Side-chain edits in a minibinder against a DUF1652 domain-containing protein

The target was a DUF1652 domain-containing protein from Pseudomonadaceae, with the sequence: MMSVLEQRHIVECAFLPLACSCSIDGSESVTIQIRDPVTAQVYLNVTGISRAELSTSRQISQLVMQLRQDLRTLNSGTAVQRA

The starting minibinder had the sequence: NNLSGSASAEVEGNFAMFFYEDEDGEEVLLMIMELEPEDPRLTRRTFRELKRRLRERYADDPREARYARRLIREMEDMFDDIMEEMRRRRRRRQ

All structures, and all judgements of whether an edit strengthened, weakened or maintained binding, came from computation rather than measurement.

The first step put lysine in place of Phe15, a residue on the binder's second strand whose ring rested against the target's Met65 and Arg68. Predicted binding was greatly reduced, and the starting design remained the current lead. The variant could not be placed reliably on the target. Lysine probably failed to replace the broad nonpolar face of the ring, and its positive charge would be unwelcome beside Arg68.

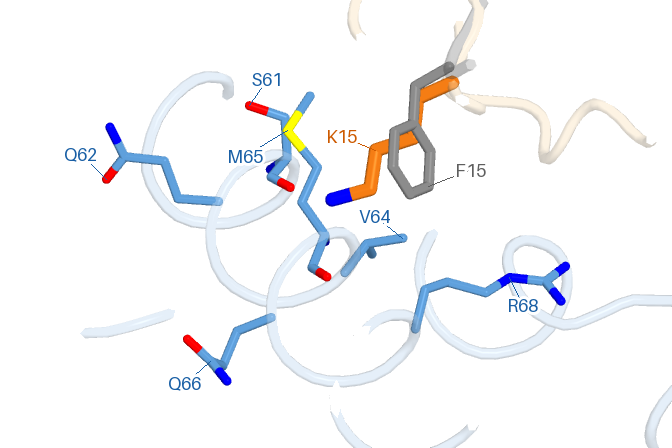
Lysine (orange) in place of Phe15 (gray), with the variant superimposed on the earlier pose and target residues including Met65 and Arg68 in blue. These views use one predicted model apiece and draw its polar contacts as dashes; the discussion ignores those that don't recur across predictions.

Histidine was next tried in place of Leu29, on the third strand. This leucine lay against Ile10, Ser57 and Ile60 of the target and made a backbone hydrogen bond to Ser57. The modelled interface deteriorated sharply, and the edit was dropped. His29 only grazed the target's Glu6. Elsewhere, binder Met31 met target Cys13, binder Ile32 reached target Ile10 and Ala14, and binder Arg57 lost its hold on Glu6. A polar ring apparently could not take over leucine's place among the isoleucines, and the binder shifted.

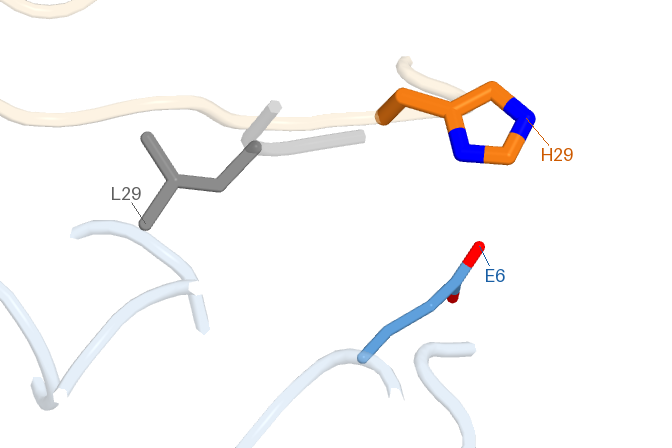
Histidine in place of Leu29 near the target's Glu6, with the earlier binder superimposed on the new pose.

The third step placed aspartate where Glu36, in a binder loop, had formed a salt bridge with the target's Arg72. Predicted binding was essentially unchanged, and the current lead stood. The shorter acid had no lasting contact with the target, and the salt bridge from binder Arg57 to target Glu6 also disappeared. Neither pairing seemed to contribute much, as is common for charges exposed to water.

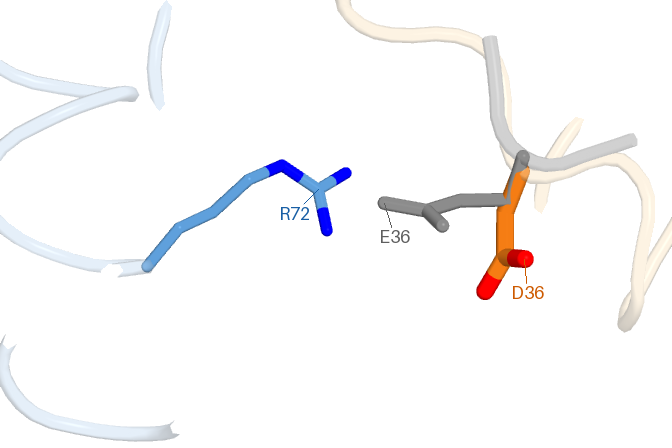
Aspartate in place of Glu36, shown with the target's Arg72.

On the binder's first helix, asparagine was introduced in place of Leu50, which had leaned on the target's Cys13 and Leu16. This variant was predicted to bind better and became the current lead. Asn50 made only glancing contact with the same residues. The contacts did not explain the gain, since giving up nonpolar packing would ordinarily be expected to carry a cost.

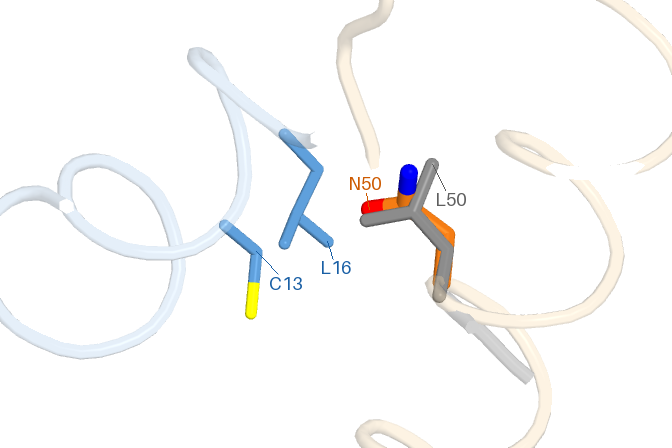
Asparagine in place of Leu50, beside Cys13 and Leu16 of the target.

Further along that helix, threonine was tested in place of Arg57, which in the current lead lay against the target's His9 and hydrogen-bonded to it. The edit was predicted to be harmful and was not kept. Thr57 scarcely reached His9, suggesting that it was too short for this position. New contacts of binder Phe19 with target Ser57 and Arg58, and a salt bridge from binder Glu27 to Arg58, evidently did not compensate.

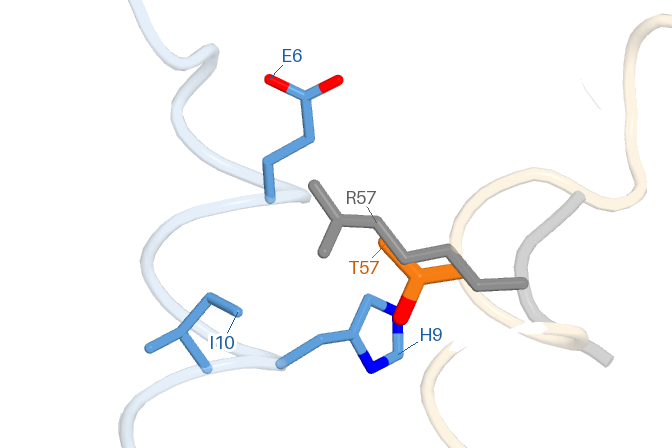
Threonine in place of Arg57, with the target's Glu6, His9 and Ile10.

The sixth step put valine in place of Thr46, a first-helix residue that sat against the target's Leu16. The modelled interface improved, and Val46 joined Asn50 in the current lead. Valine touched the same leucine. It has nearly the shape of threonine but carries a methyl group instead of the hydroxyl, so the likely benefit was a wholly nonpolar surface against Leu16 with little change in fit.

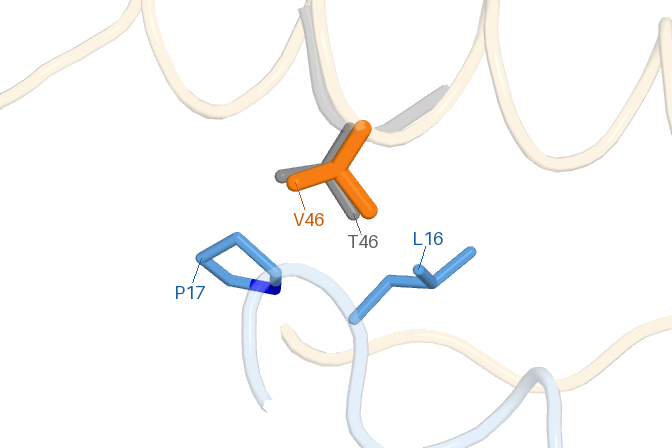
Valine in place of Thr46, next to the target's Leu16 and Pro17.

Asparagine was then tried in place of Val46, the residue now facing the target's Leu16. Predicted binding fell steeply, so valine stayed. Asn46 merely brushed Leu16 and Pro17 of the target. Its polar amide was presumably a poor partner for this nonpolar loop, and it lacked the compact branching near the backbone that threonine and valine share.

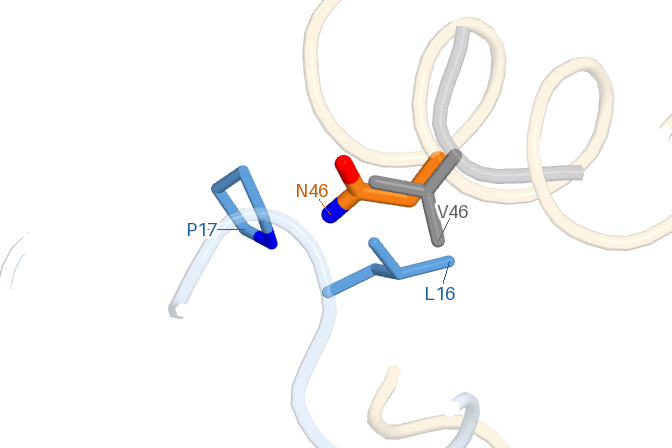
Asparagine in place of Val46, with Leu16 and Pro17 of the target.

At the binder's amino terminus, lysine was put in place of Asn1, which had only marginal contact with the target's Glu6. The edit was predicted to be harmless but offered no advantage, and it was not carried forward. Lys1 found no regular partner on the target. A chain end is often mobile, which may be why the added positive charge did not pair with the glutamate.

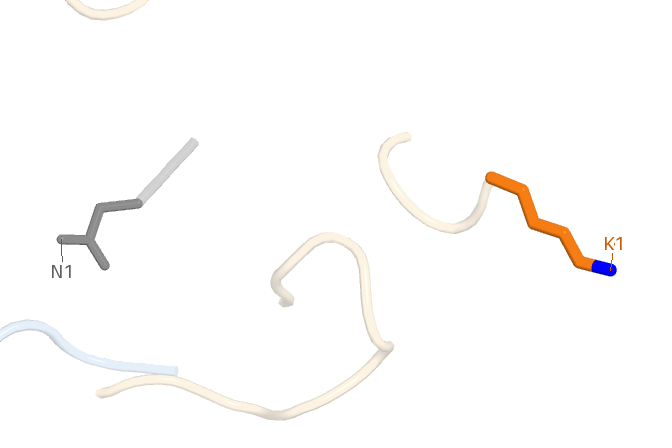
Lysine in place of Asn1, with the earlier binder overlaid on the new pose.

The ninth step introduced isoleucine in place of Leu42, a first-helix residue that lightly touched the target's Pro17. The variant was predicted to bind worse and was set aside. Ile42 had no persistent contact with the target. So faint a contact hardly accounted for the loss, although isoleucine branches closer to the backbone and may have sat less comfortably in the helix.

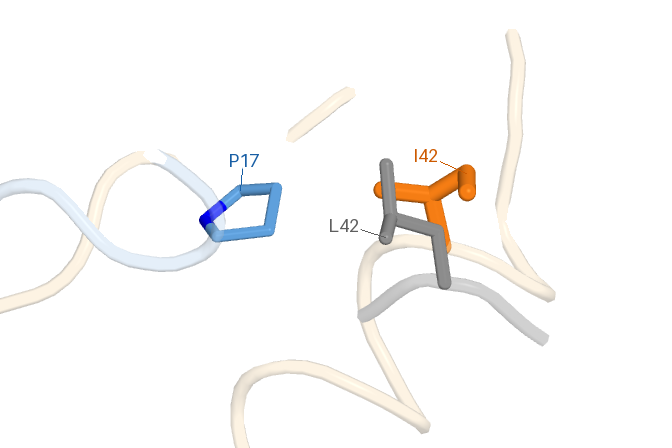
Isoleucine in place of Leu42, shown with the target's Pro17.

On the third strand, valine was tested in place of Ile32, which fitted against Ser61 and Val64 of the target. This edit was predicted to destabilize the complex, and isoleucine was retained. Val32 still met Val64 but no longer Ser61, which binder Met17 now touched. Being one carbon smaller, valine probably filled the space against the target helix less completely.

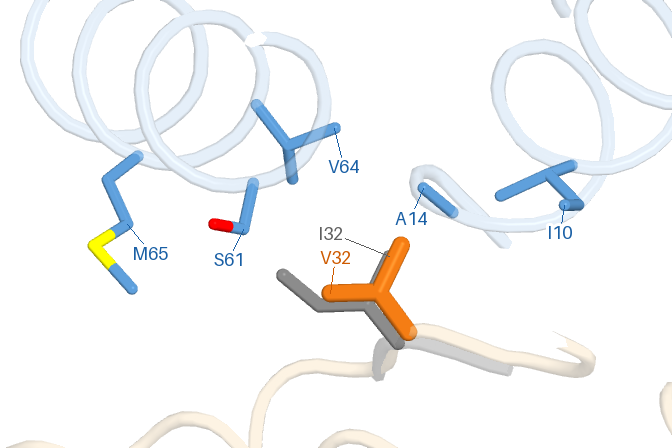
Valine in place of Ile32, among the target's Ile10, Ala14, Ser61, Val64 and Met65.

The next edit was histidine in place of Asn1, the terminal residue that skimmed the target's Glu6. Predicted binding stayed about level, and the current lead was unaltered. Like lysine before it, His1 formed no stable contact with the target. The similar results for three different side chains suggested that this position mattered little to the interface.

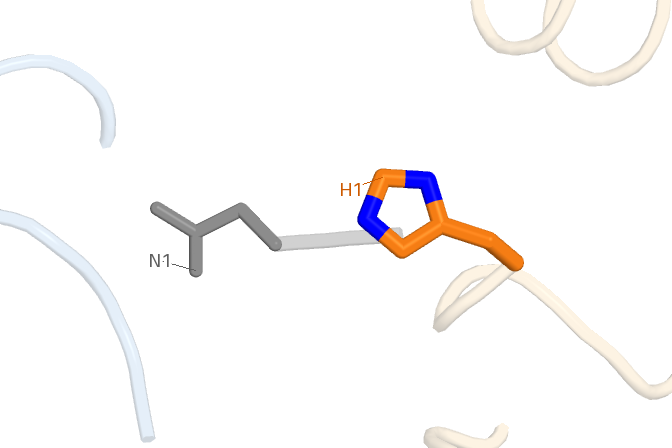
Histidine in place of Asn1, with the earlier binder overlaid on the new pose.

The twelfth step put proline in place of Leu30, a third-strand residue just within reach of the target's Ile10. The modelled interface deteriorated, and the edit was discarded. Pro30 touched Ile10 just as lightly, but binder Met17 moved from target Met65 to Ser61, and binder Glu27 gained a backbone hydrogen bond to target Ser57. Proline lacks an amide hydrogen and restricts the backbone, so it may have distorted the strand carrying Leu29 and Ile32.

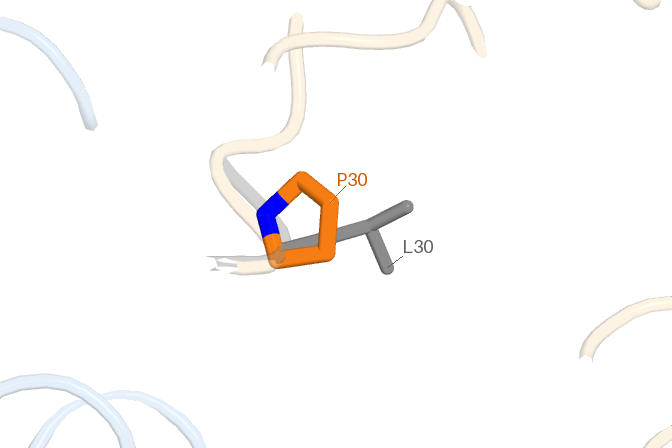
Proline in place of Leu30 in the binder.

Phenylalanine was then introduced in place of Arg57, which at this stage rested on the target's His9 from the first helix. The edit was predicted to stabilize the complex, and the variant became the current lead. Phe57 lay across Leu5, Glu6 and His9 of the target, while binder Asp22 gained a hydrogen bond to the backbone of target Met1. Coverage of the target helix offered a plausible account of all three residues tried here: threonine fell short, arginine reached it with a slender chain, and phenylalanine presented a broad ring.

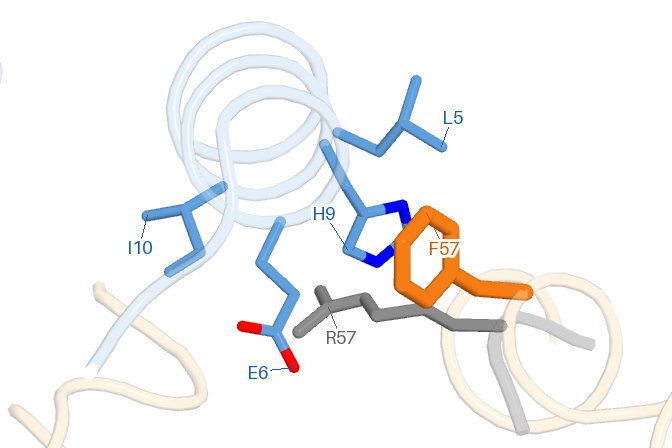
Phenylalanine in place of Arg57, with the target's Leu5, Glu6, His9 and Ile10.

On the binder's first strand, tyrosine was tried in place of Glu12, which lay alongside the target's Met65. There was no appreciable change in predicted binding, and glutamate was kept. Tyr12 contacted the same methionine and gained no other partner. The position appeared tolerant, with an acid and an aromatic ring serving about equally well.

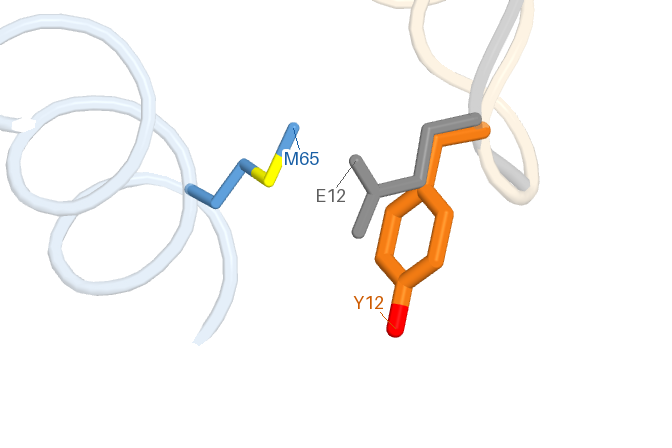
Tyrosine in place of the binder's Glu12, beside the target's Met65.

The fifteenth step put arginine in place of Ile32, the third-strand residue seated against the target's Ser61 and Val64. It was predicted to be severely harmful, and the current lead was retained. No dependable arrangement of the two proteins emerged. A long, charged side chain was probably hard to accommodate on this largely nonpolar surface. Together with the valine result, this implied that the site was sensitive to both size and chemistry.

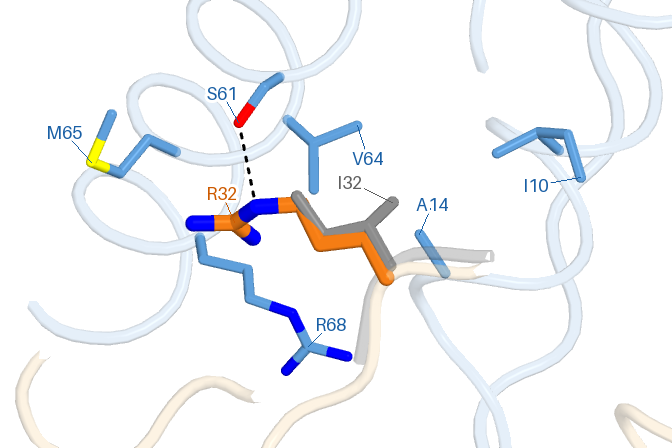
Arginine in place of Ile32, with target residues including Ser61, Val64 and Arg68.

Alanine was next tested in place of Tyr20, a second-strand residue that made slight contact with the target's Glu6. The variant was predicted to bind about as well as the current lead and did not replace it. Ala20 had no consistent target contact, and binder Val28 parted from target Met2. Meanwhile, binder Phe19 met target Arg58, and binder Glu27 formed a salt bridge with Arg58 and a backbone hydrogen bond to target Ser57. Either the tyrosine ring contributed little or these gains offset the losses.

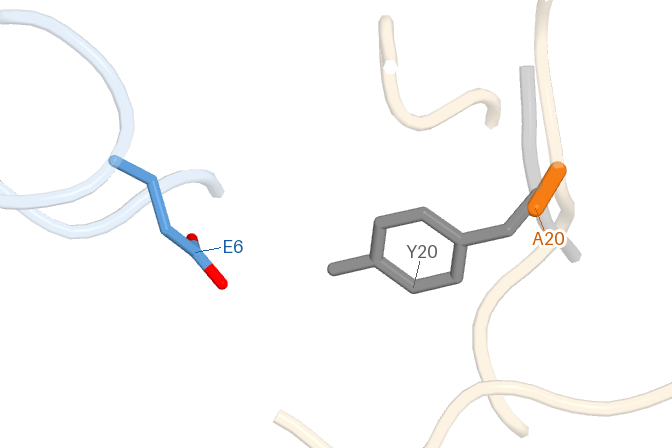
Alanine in place of Tyr20, shown with the target's Glu6.

Asparagine was also tried in place of Tyr20, again replacing the ring that grazed the target's Glu6. Predicted binding was much the same, and tyrosine remained. Asn20 did not engage the target in any sustained way. Binder Glu27 made the same new bonds as in the alanine variant, while binder Asp22 and Val28 lost their respective contacts with target Met1 and Met2. Contacts with the target's amino terminus thus seemed exchangeable for others at little cost.

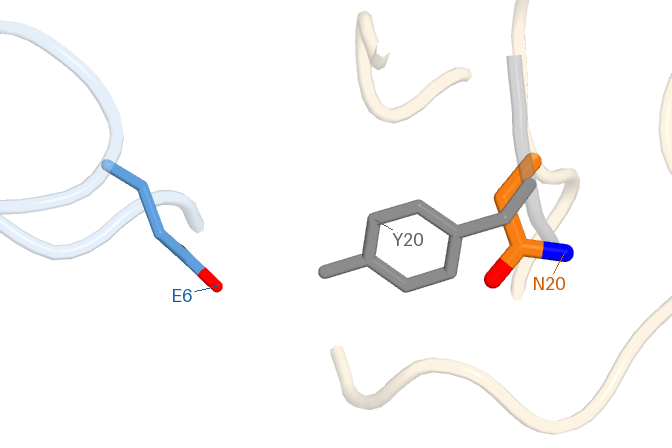
Asparagine in place of Tyr20, shown with Glu6 of the target.

The eighteenth step introduced tryptophan in place of Val46, which nestled against the target's Leu16 from the first helix. The variant was predicted to bind far worse, and valine was kept. Trp46 lay on the target's Pro17 instead of Leu16. Binder Phe19 gained contact with target Ser57 and Arg58, and binder Glu27 made a backbone hydrogen bond to Ser57. The indole was probably too bulky for the space that valine occupied, so nonpolar character alone did not suffice.

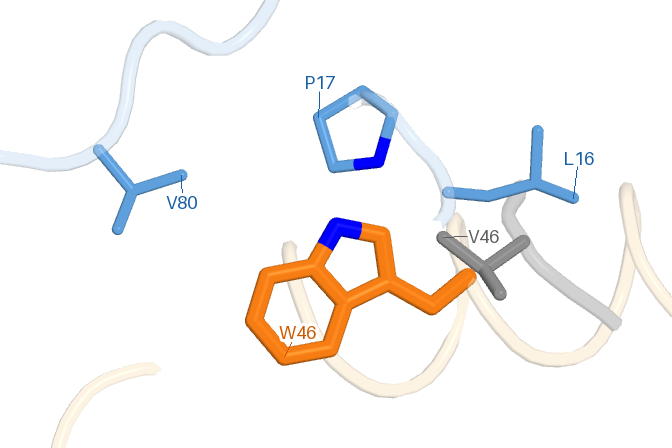
Tryptophan in place of Val46, with the target's Leu16, Pro17 and Val80.

The best design overall carried valine in place of Thr46, asparagine in place of Leu50 and phenylalanine in place of Arg57, all on the first helix. It was predicted to bind far better than the starting design, and its interface was modelled with confidence. Its sequence was: NNLSGSASAEVEGNFAMFFYEDEDGEEVLLMIMELEPEDPRLTRRVFRENKRRLREFYADDPREARYARRLIREMEDMFDDIMEEMRRRRRRRQ

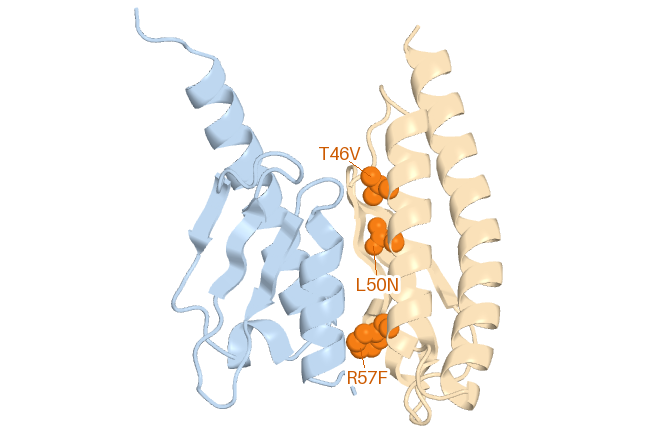
The whole final complex, with the target in pale blue, the binder in pale orange and the side chains that differ from the start as orange spheres.

Taken together, the predictions favored a binder whose strands presented well-fitted nonpolar side chains to the target's helices. These were the aromatic Phe15 against target Met65 and Arg68, Leu29 against target Ile10, Ser57 and Ile60, and Ile32 against target Ser61 and Val64. On the binder's helix, they favored a small, branched nonpolar residue at position 46 against target Leu16, and a broad ring at position 57 across target Leu5, Glu6 and His9. Asparagine was preferred to leucine at position 50, for reasons that remained unclear. The best design also paired binder Glu34 with target Arg68 and Arg72, and set binder Met17 against target Met65 and binder Glu49 and Arg53 against target Leu16, although no edit tested these positions.

Binder positions 1, 12, 20 and 36 tolerated the replacements tried. The largest predicted losses, and so the changes most worth avoiding, came from charged or polar residues at positions 15, 29 and 32, and from an amide or a bulky ring at position 46. The predictions also disfavored shortening the side chain at position 32 or 57, isoleucine in place of Leu42, and proline in place of Leu30 within the third strand.